Engineer: The target is a bacterial rhodanese-related sulfurtransferase: MSKPDDLDWLMQWYLSQCDEDWEHQFGVTIDTLDNPGWSLSVDLDGTILEGLAFLPVYEGVSEPEQSVQGLDGDVPWLVCRVEGPKFKGWCGPRDLGRLISTFRVWVEAVN

The starting minibinder is: QNLSPAGMAKVETLLRHVQEFHRQGAKSPELQDIVVALHKALTEDERKVFLKPYRAWRKAHKAEEAAANQ

Here is the predicted structure of the unmutated complex.
Amino acid sequence: MSKPDDLDWLMQWYLSQCDEDWEHQFGVTIDTLDNPGWSLSVDLDGTILEGLAFLPVYEGVSEPEQSVQGLDGDVPWLVCRVEGPKFKGWCGPRDLGRLISTFRVWVEAVN
Amino acid sequence: QNLSPAGMAKVETLLRHVQEFHRQGAKSPELQDIVVALHKALTEDERKVFLKPYRAWRKAHKAEEAAANQ
């Protein structure tokens, strides 16, 4: 059976969280960065992910606490961590699929 | 309500189990591990029906936990 691509998967995951209440307060935000790059923020409130451990992901960066400002857009990079009630990720301009895939892997491991 | 009677009974039973574990003293992160395990036993349609009542209960439980922890 073929799996949906990562964007279609994210849309389906978001819809699976919608219960006529949650989506009025919570959701998914994708934005651009002036690095350039992308950011992803996913609200975990009321999901089964709320309060679960997530091992942070750092690719193409030298330190976990280092600012992503100034990273070379030609080199793939990705930073993901849970911050309070949110999954947060940042990545290079060509890495959005991999960013979404990192969230997907975590969700599928829990399922 | 899109579930069969058997599916609805399954969802209601699992919700009761979560609440019973909490009443017996299970707290995060142990409680969340239990919720994850029970959630795995549900189909996608069952999970959607489970979510709303679980969230309502969880919201009240978190308020009680916060008050107890000062």

Analyst: All structures and outcomes here are computed, with no experimental confirmation.

Engineer: In binder helix 3, K52 hydrogen-bonds to the target's D19 backbone. R55 salt-bridges to target D19, hydrogen-bonds to Q17 and G46, and rests against W22. Is K52N with R55S bad news for binding?

Analyst: Yes, it's predicted to be bad news. The mutant cannot be placed reliably on the target, and either substitution could be responsible.

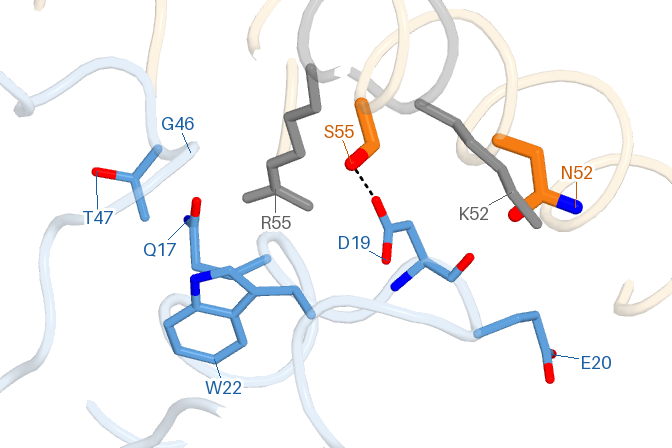
K52N and R55S are shown near target Q17, D19 and W22, with old side chains gray, new ones orange and target residues blue. Throughout, dashed lines are the polar contacts of just the one model drawn; the description keeps to bonds found in a majority of the models.

Engineer: Which direction does affinity move with R55V alone?

Analyst: Downward, in the prediction, and no dependable binding mode emerges. Valine presumably lacks the reach and charge to engage target D19.

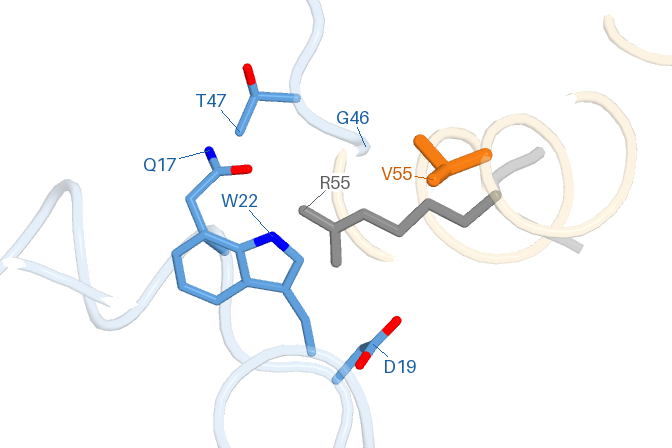
R55V is overlaid on the earlier pose beside target Q17, D19 and W22.

Engineer: K40, in binder helix 2, touches target N111. Is binding enhanced by K40R with K52R?

Analyst: No, predicted binding is essentially unaltered, so the starting design remains the incumbent. R52 keeps the bond to target D19, R40 hydrogen-bonds to the target's A109 and V110 backbone, and binder R58 gains a salt bridge to target E50. These additions bring no evident benefit.

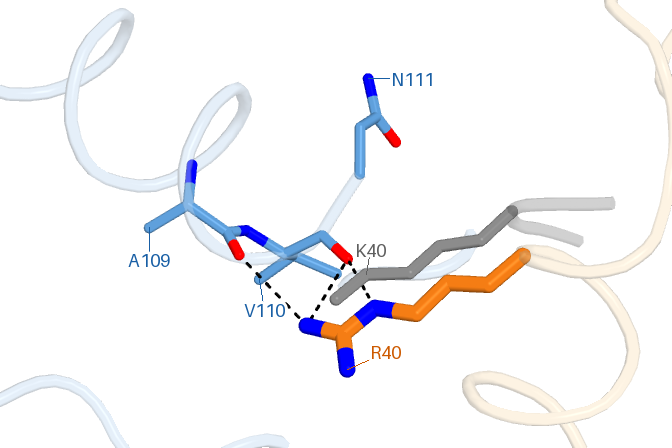
K40R is shown beside target A109, V110 and N111.

Engineer: Binder L51, in helix 3 next to K52, leans on target Q17. Does the L51E, K52G mutant retain less affinity than the incumbent?

Analyst: Yes, it is expected to retain less, and its placement is uncertain. Glutamate may be unwelcome near target D19, or glycine may loosen the helix.

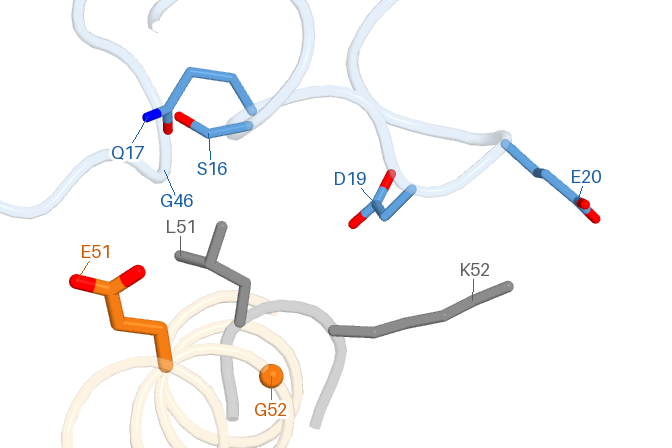
L51E and K52G are shown near target Q17 and D19.

Engineer: R55K keeps the positive charge facing target D19. In your opinion, does it push affinity up or down?

Analyst: Down, as modelled, with no convincing docked arrangement. Charge alone seems insufficient: arginine's flat guanidinium group can donate hydrogen bonds across a span that lysine cannot cover.

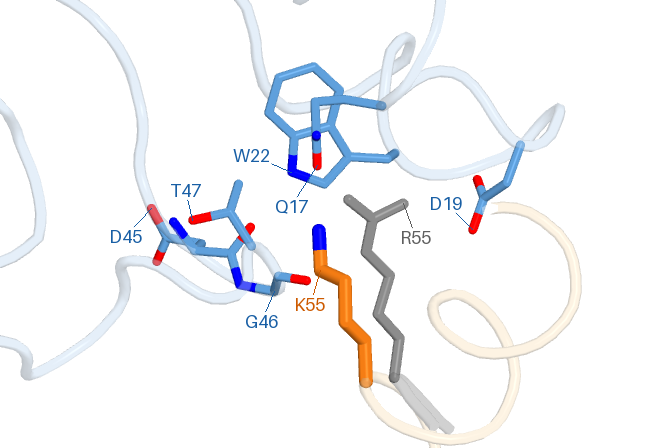
R55K is overlaid on the earlier pose near target Q17, D19 and G46.

Engineer: Binder D33, in helix 2, only grazes target L52, while K40 touches target N111. Does D33M with K40R tend to improve or spoil binding?

Analyst: It tends to improve predicted binding, and this mutant becomes the incumbent. R40 hydrogen-bonds to the target's A109 and V110 backbone and lies against N111, while M33 still only grazes target L52. Removing a negative charge near an acidic target may help, but neither substitution is tested alone.

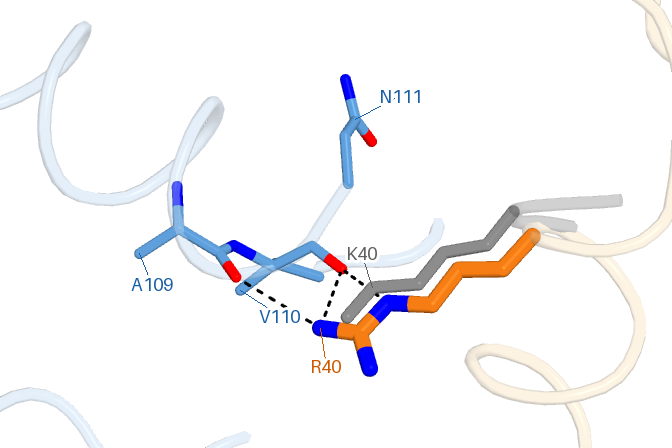
K40R is shown with target A109, V110 and N111.

Engineer: In binder helix 3, K52 bonds to the target's D19 backbone and R58 has no persistent partner. Is K52E with R58D bad news for binding?

Analyst: Yes, very bad news in the prediction, which finds no trustworthy fit. Both charges turn negative, plausibly repelling target D19 and E50.

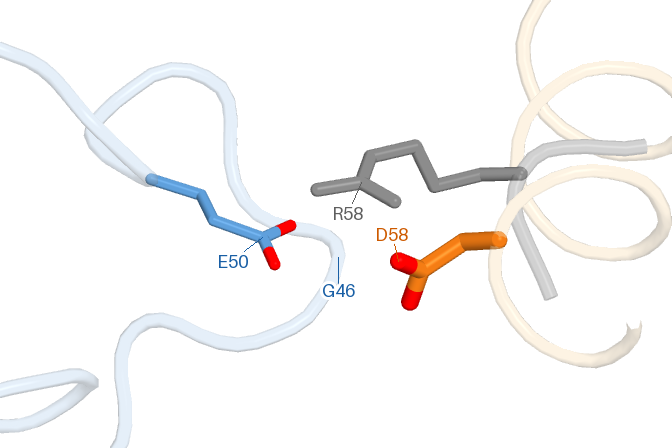
R58D is overlaid on the earlier pose near target G46 and E50.

Engineer: In binder helix 2, Q32 hydrogen-bonds to the target's I48 backbone and touches E50 and L52, while H39 rests on target I48. Which way does affinity move with Q32N and H39R?

Analyst: Predicted affinity moves downward. The complex is too uncertain to read contacts from, and the effects of the substitutions cannot be separated.

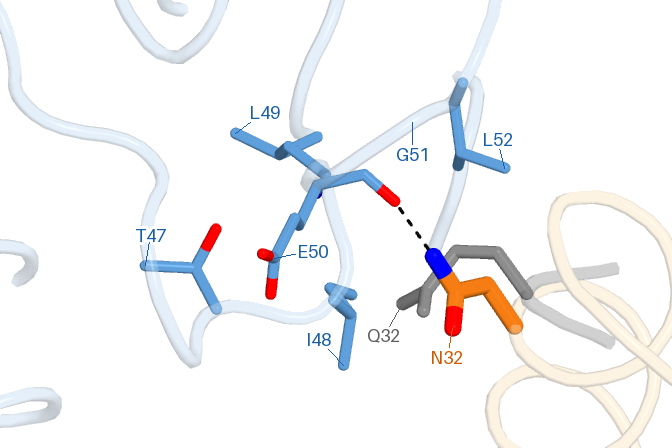
Q32N is shown near target I48, E50 and L52.

Engineer: Binder K62, in helix 3, salt-bridges to target E50, which Q32 also touches. Is binding enhanced by Q32E with K62A?

Analyst: No, it is predicted to be diminished, with no settled orientation. The pair removes a positive partner for target E50 and puts a negative charge nearby, and either could hurt.

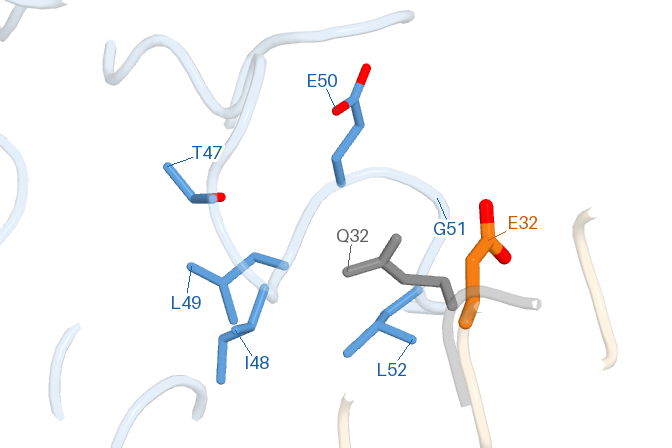
Q32E is shown beside target I48, E50 and L52.

Engineer: Does Q32I alone retain less affinity than the incumbent?

Analyst: Yes, less by computation, and its docking is unclear. Isoleucine's side chain cannot hydrogen-bond to the target's I48 backbone, which may account for the loss.

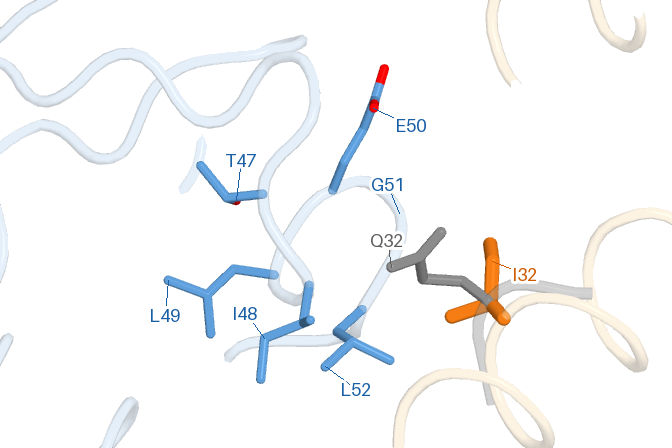
Q32I is shown with target I48, E50 and L52.

Engineer: Back in binder helix 3, R55 engages target Q17, D19, W22 and G46, and R58 lacks a regular contact. Does R55K with R58N push affinity up or down?

Analyst: Far down, in the prediction, leaving no credible placement. R55K alone costs less on the starting design, so R58's charge may matter even without a lasting contact.

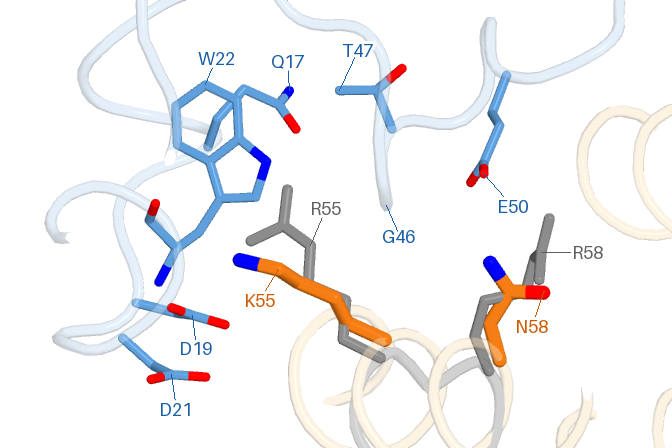
R55K and R58N are overlaid on the earlier pose near target D19, W22 and E50.

Engineer: Q32N keeps the amide that bonds to the target's I48 backbone. On its own, does it tend to improve or spoil binding?

Analyst: It tends to spoil modelled binding, and the geometry becomes doubtful. Asparagine is a carbon shorter and may not reach that backbone in this design.

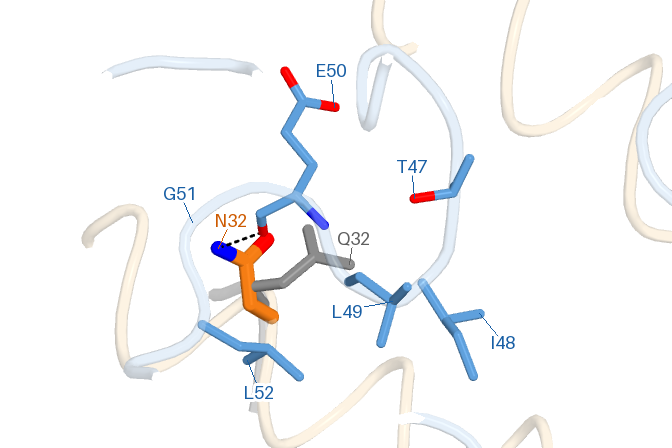
Q32N is shown beside target I48, E50 and L52.

Engineer: Binder H22 in helix 1 and E64 in helix 3 make no lasting contact with the target. Is H22Y with E64A bad news for binding?

Analyst: No, neither good nor bad, as predicted, so the incumbent stays. Neither new residue engages the target consistently, which probably explains the indifference.

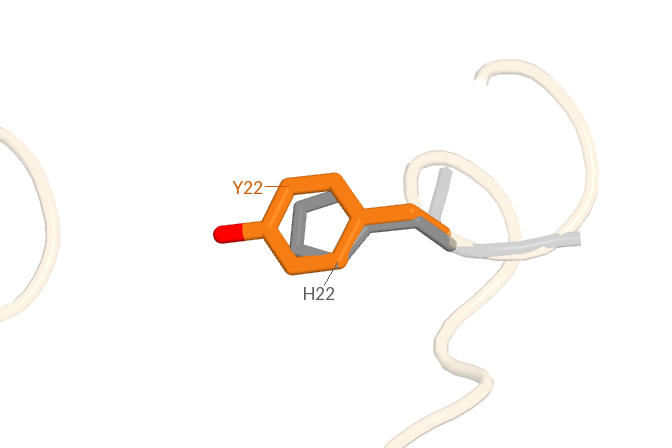
H22Y is shown with no target residue close enough to draw.

Engineer: Binder Q32 bonds to the target backbone at I48, and R40 does so at A109 and V110. Which direction does affinity move with Q32H and R40T?

Analyst: Downward, by computation, without a well-defined complex. Threonine is probably too short to replace arginine, and histidine may fit poorly, but their shares are unknown.

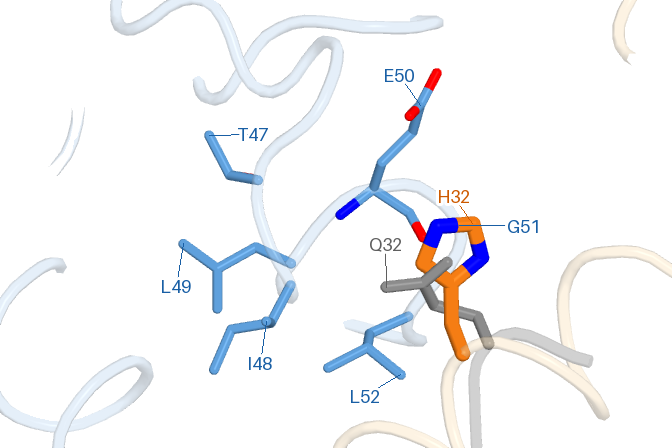
Q32H is shown near target I48, E50 and L52.

Engineer: Is binding enhanced by Q32I with R55M, replacing the binder's polar partners for target I48 and D19?

Analyst: No, predicted binding is greatly diminished, and the binder finds no reliable seat. These hydrophobic side chains offer neither the hydrogen bonds nor the salt bridge, so the losses may add up.

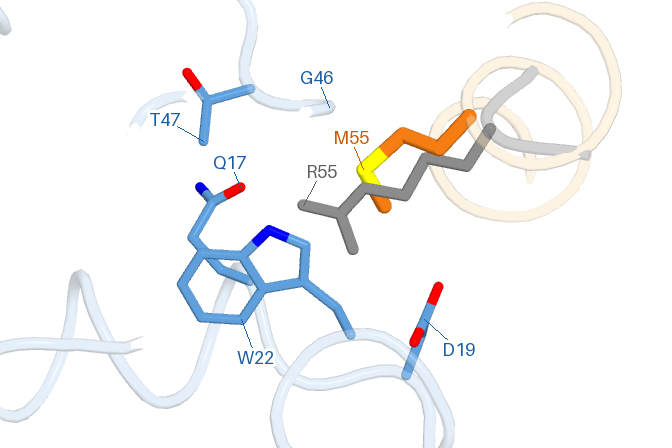
R55M is overlaid on the earlier pose beside target Q17, D19 and W22.

Engineer: Binder H39 rests on target I48. Does the H39Y mutant retain less affinity than the incumbent?

Analyst: No, it is predicted to hold far more, and becomes the incumbent. Y39 lies against both target I48 and V110, so the larger ring probably fills a hydrophobic patch better.

The interface also shifts. Binder F21 now meets target G51 and L52, and binder A26 meets G51. Meanwhile, binder Q32 and R40 lose their backbone bonds to target I48 and V110 respectively, and binder L51 leaves target Q17.

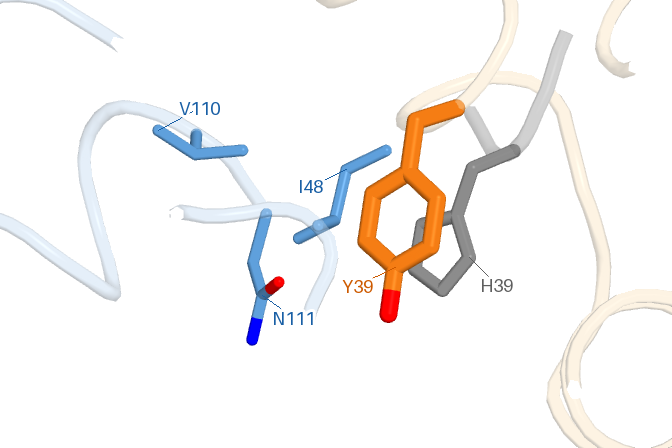
H39Y is shown with target I48, V110 and N111.

Engineer: Binder Q32 now touches target L52 and hydrogen-bonds to the A53 backbone. Does Q32F push affinity up or down?

Analyst: Sharply down, as modelled. F32 still touches target L52 but loses the hydrogen bond. Binder F21 parts from target G51 and L52, and binder Y54 from target T47, although binder K52 gains contact with target D19. The bulky ring may pry the surfaces apart.

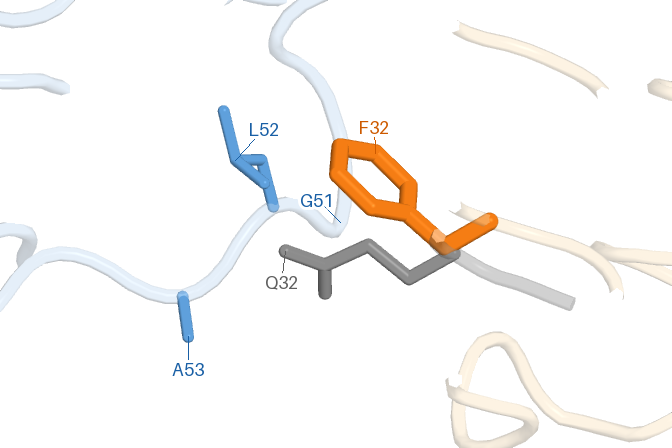
Q32F is shown beside target G51, L52 and A53.

Engineer: Binder R47, in helix 3, only brushes target N111. Does R47K, together with Q32N beside target L52 and A53, tend to improve or spoil binding?

Analyst: It tends to improve predicted binding, and both substitutions are kept. N32 preserves the contacts with target L52 and A53, and K47 still only brushes target N111. Binder V36 gains contact with target L52, Y39 with target N111, and R40 bonds to the target's E108 backbone.

Q32N is unfavorable before H39Y, so the shorter amide may suit only the shifted interface, though a contribution from R47K cannot be excluded.

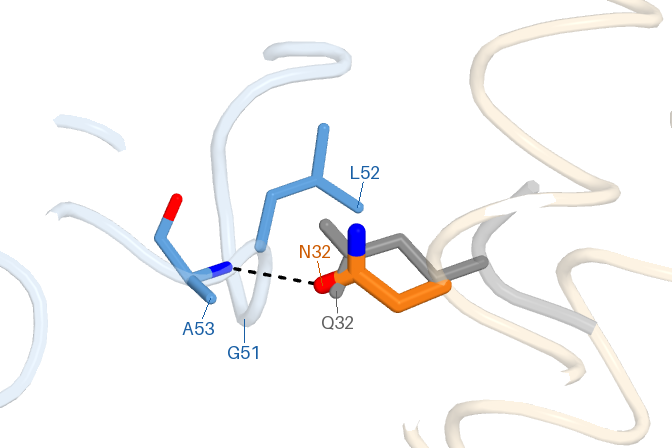
Q32N is shown with target G51, L52 and A53.

Engineer: Which design is best overall?

Analyst: That last mutant, carrying Q32N, D33M, H39Y, K40R and R47K. It is predicted to bind far better than the start, with a confidently modelled interface: QNLSPAGMAKVETLLRHVQEFHRQGAKSPELNMIVVALYRALTEDEKKVFLKPYRAWRKAHKAEEAAANQ

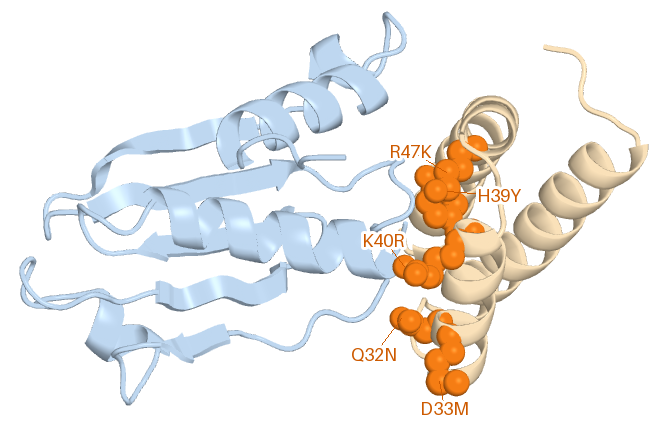
The final complex is shown with the target pale blue, the binder pale orange and side chains that differ from the start as orange spheres.

Engineer: What does this target want from a binder?

Analyst: The predictions favor arginine at binder position 55, engaging target Q17, D19, W22 and G46; even lysine falls short. They also favor positive charge along helix 3, where R58, K59 and K62 end up pairing with the target's acidic D21, D45 and E50.

On binder helix 2, tyrosine at 39 against target I48 and V110 gives the clearest gain. V36, with F21 from helix 1, covers target L52, and R40 reaches the target backbone around A109, though their separate worth is untested. Position 32 favors a neutral amide that can bond to the target backbone, with the better length apparently depending on its surroundings.

The predictions argue against replacing R55, putting hydrophobic side chains at 32, and, judging from paired substitutions, adding acidic residues to the binding face of helix 3.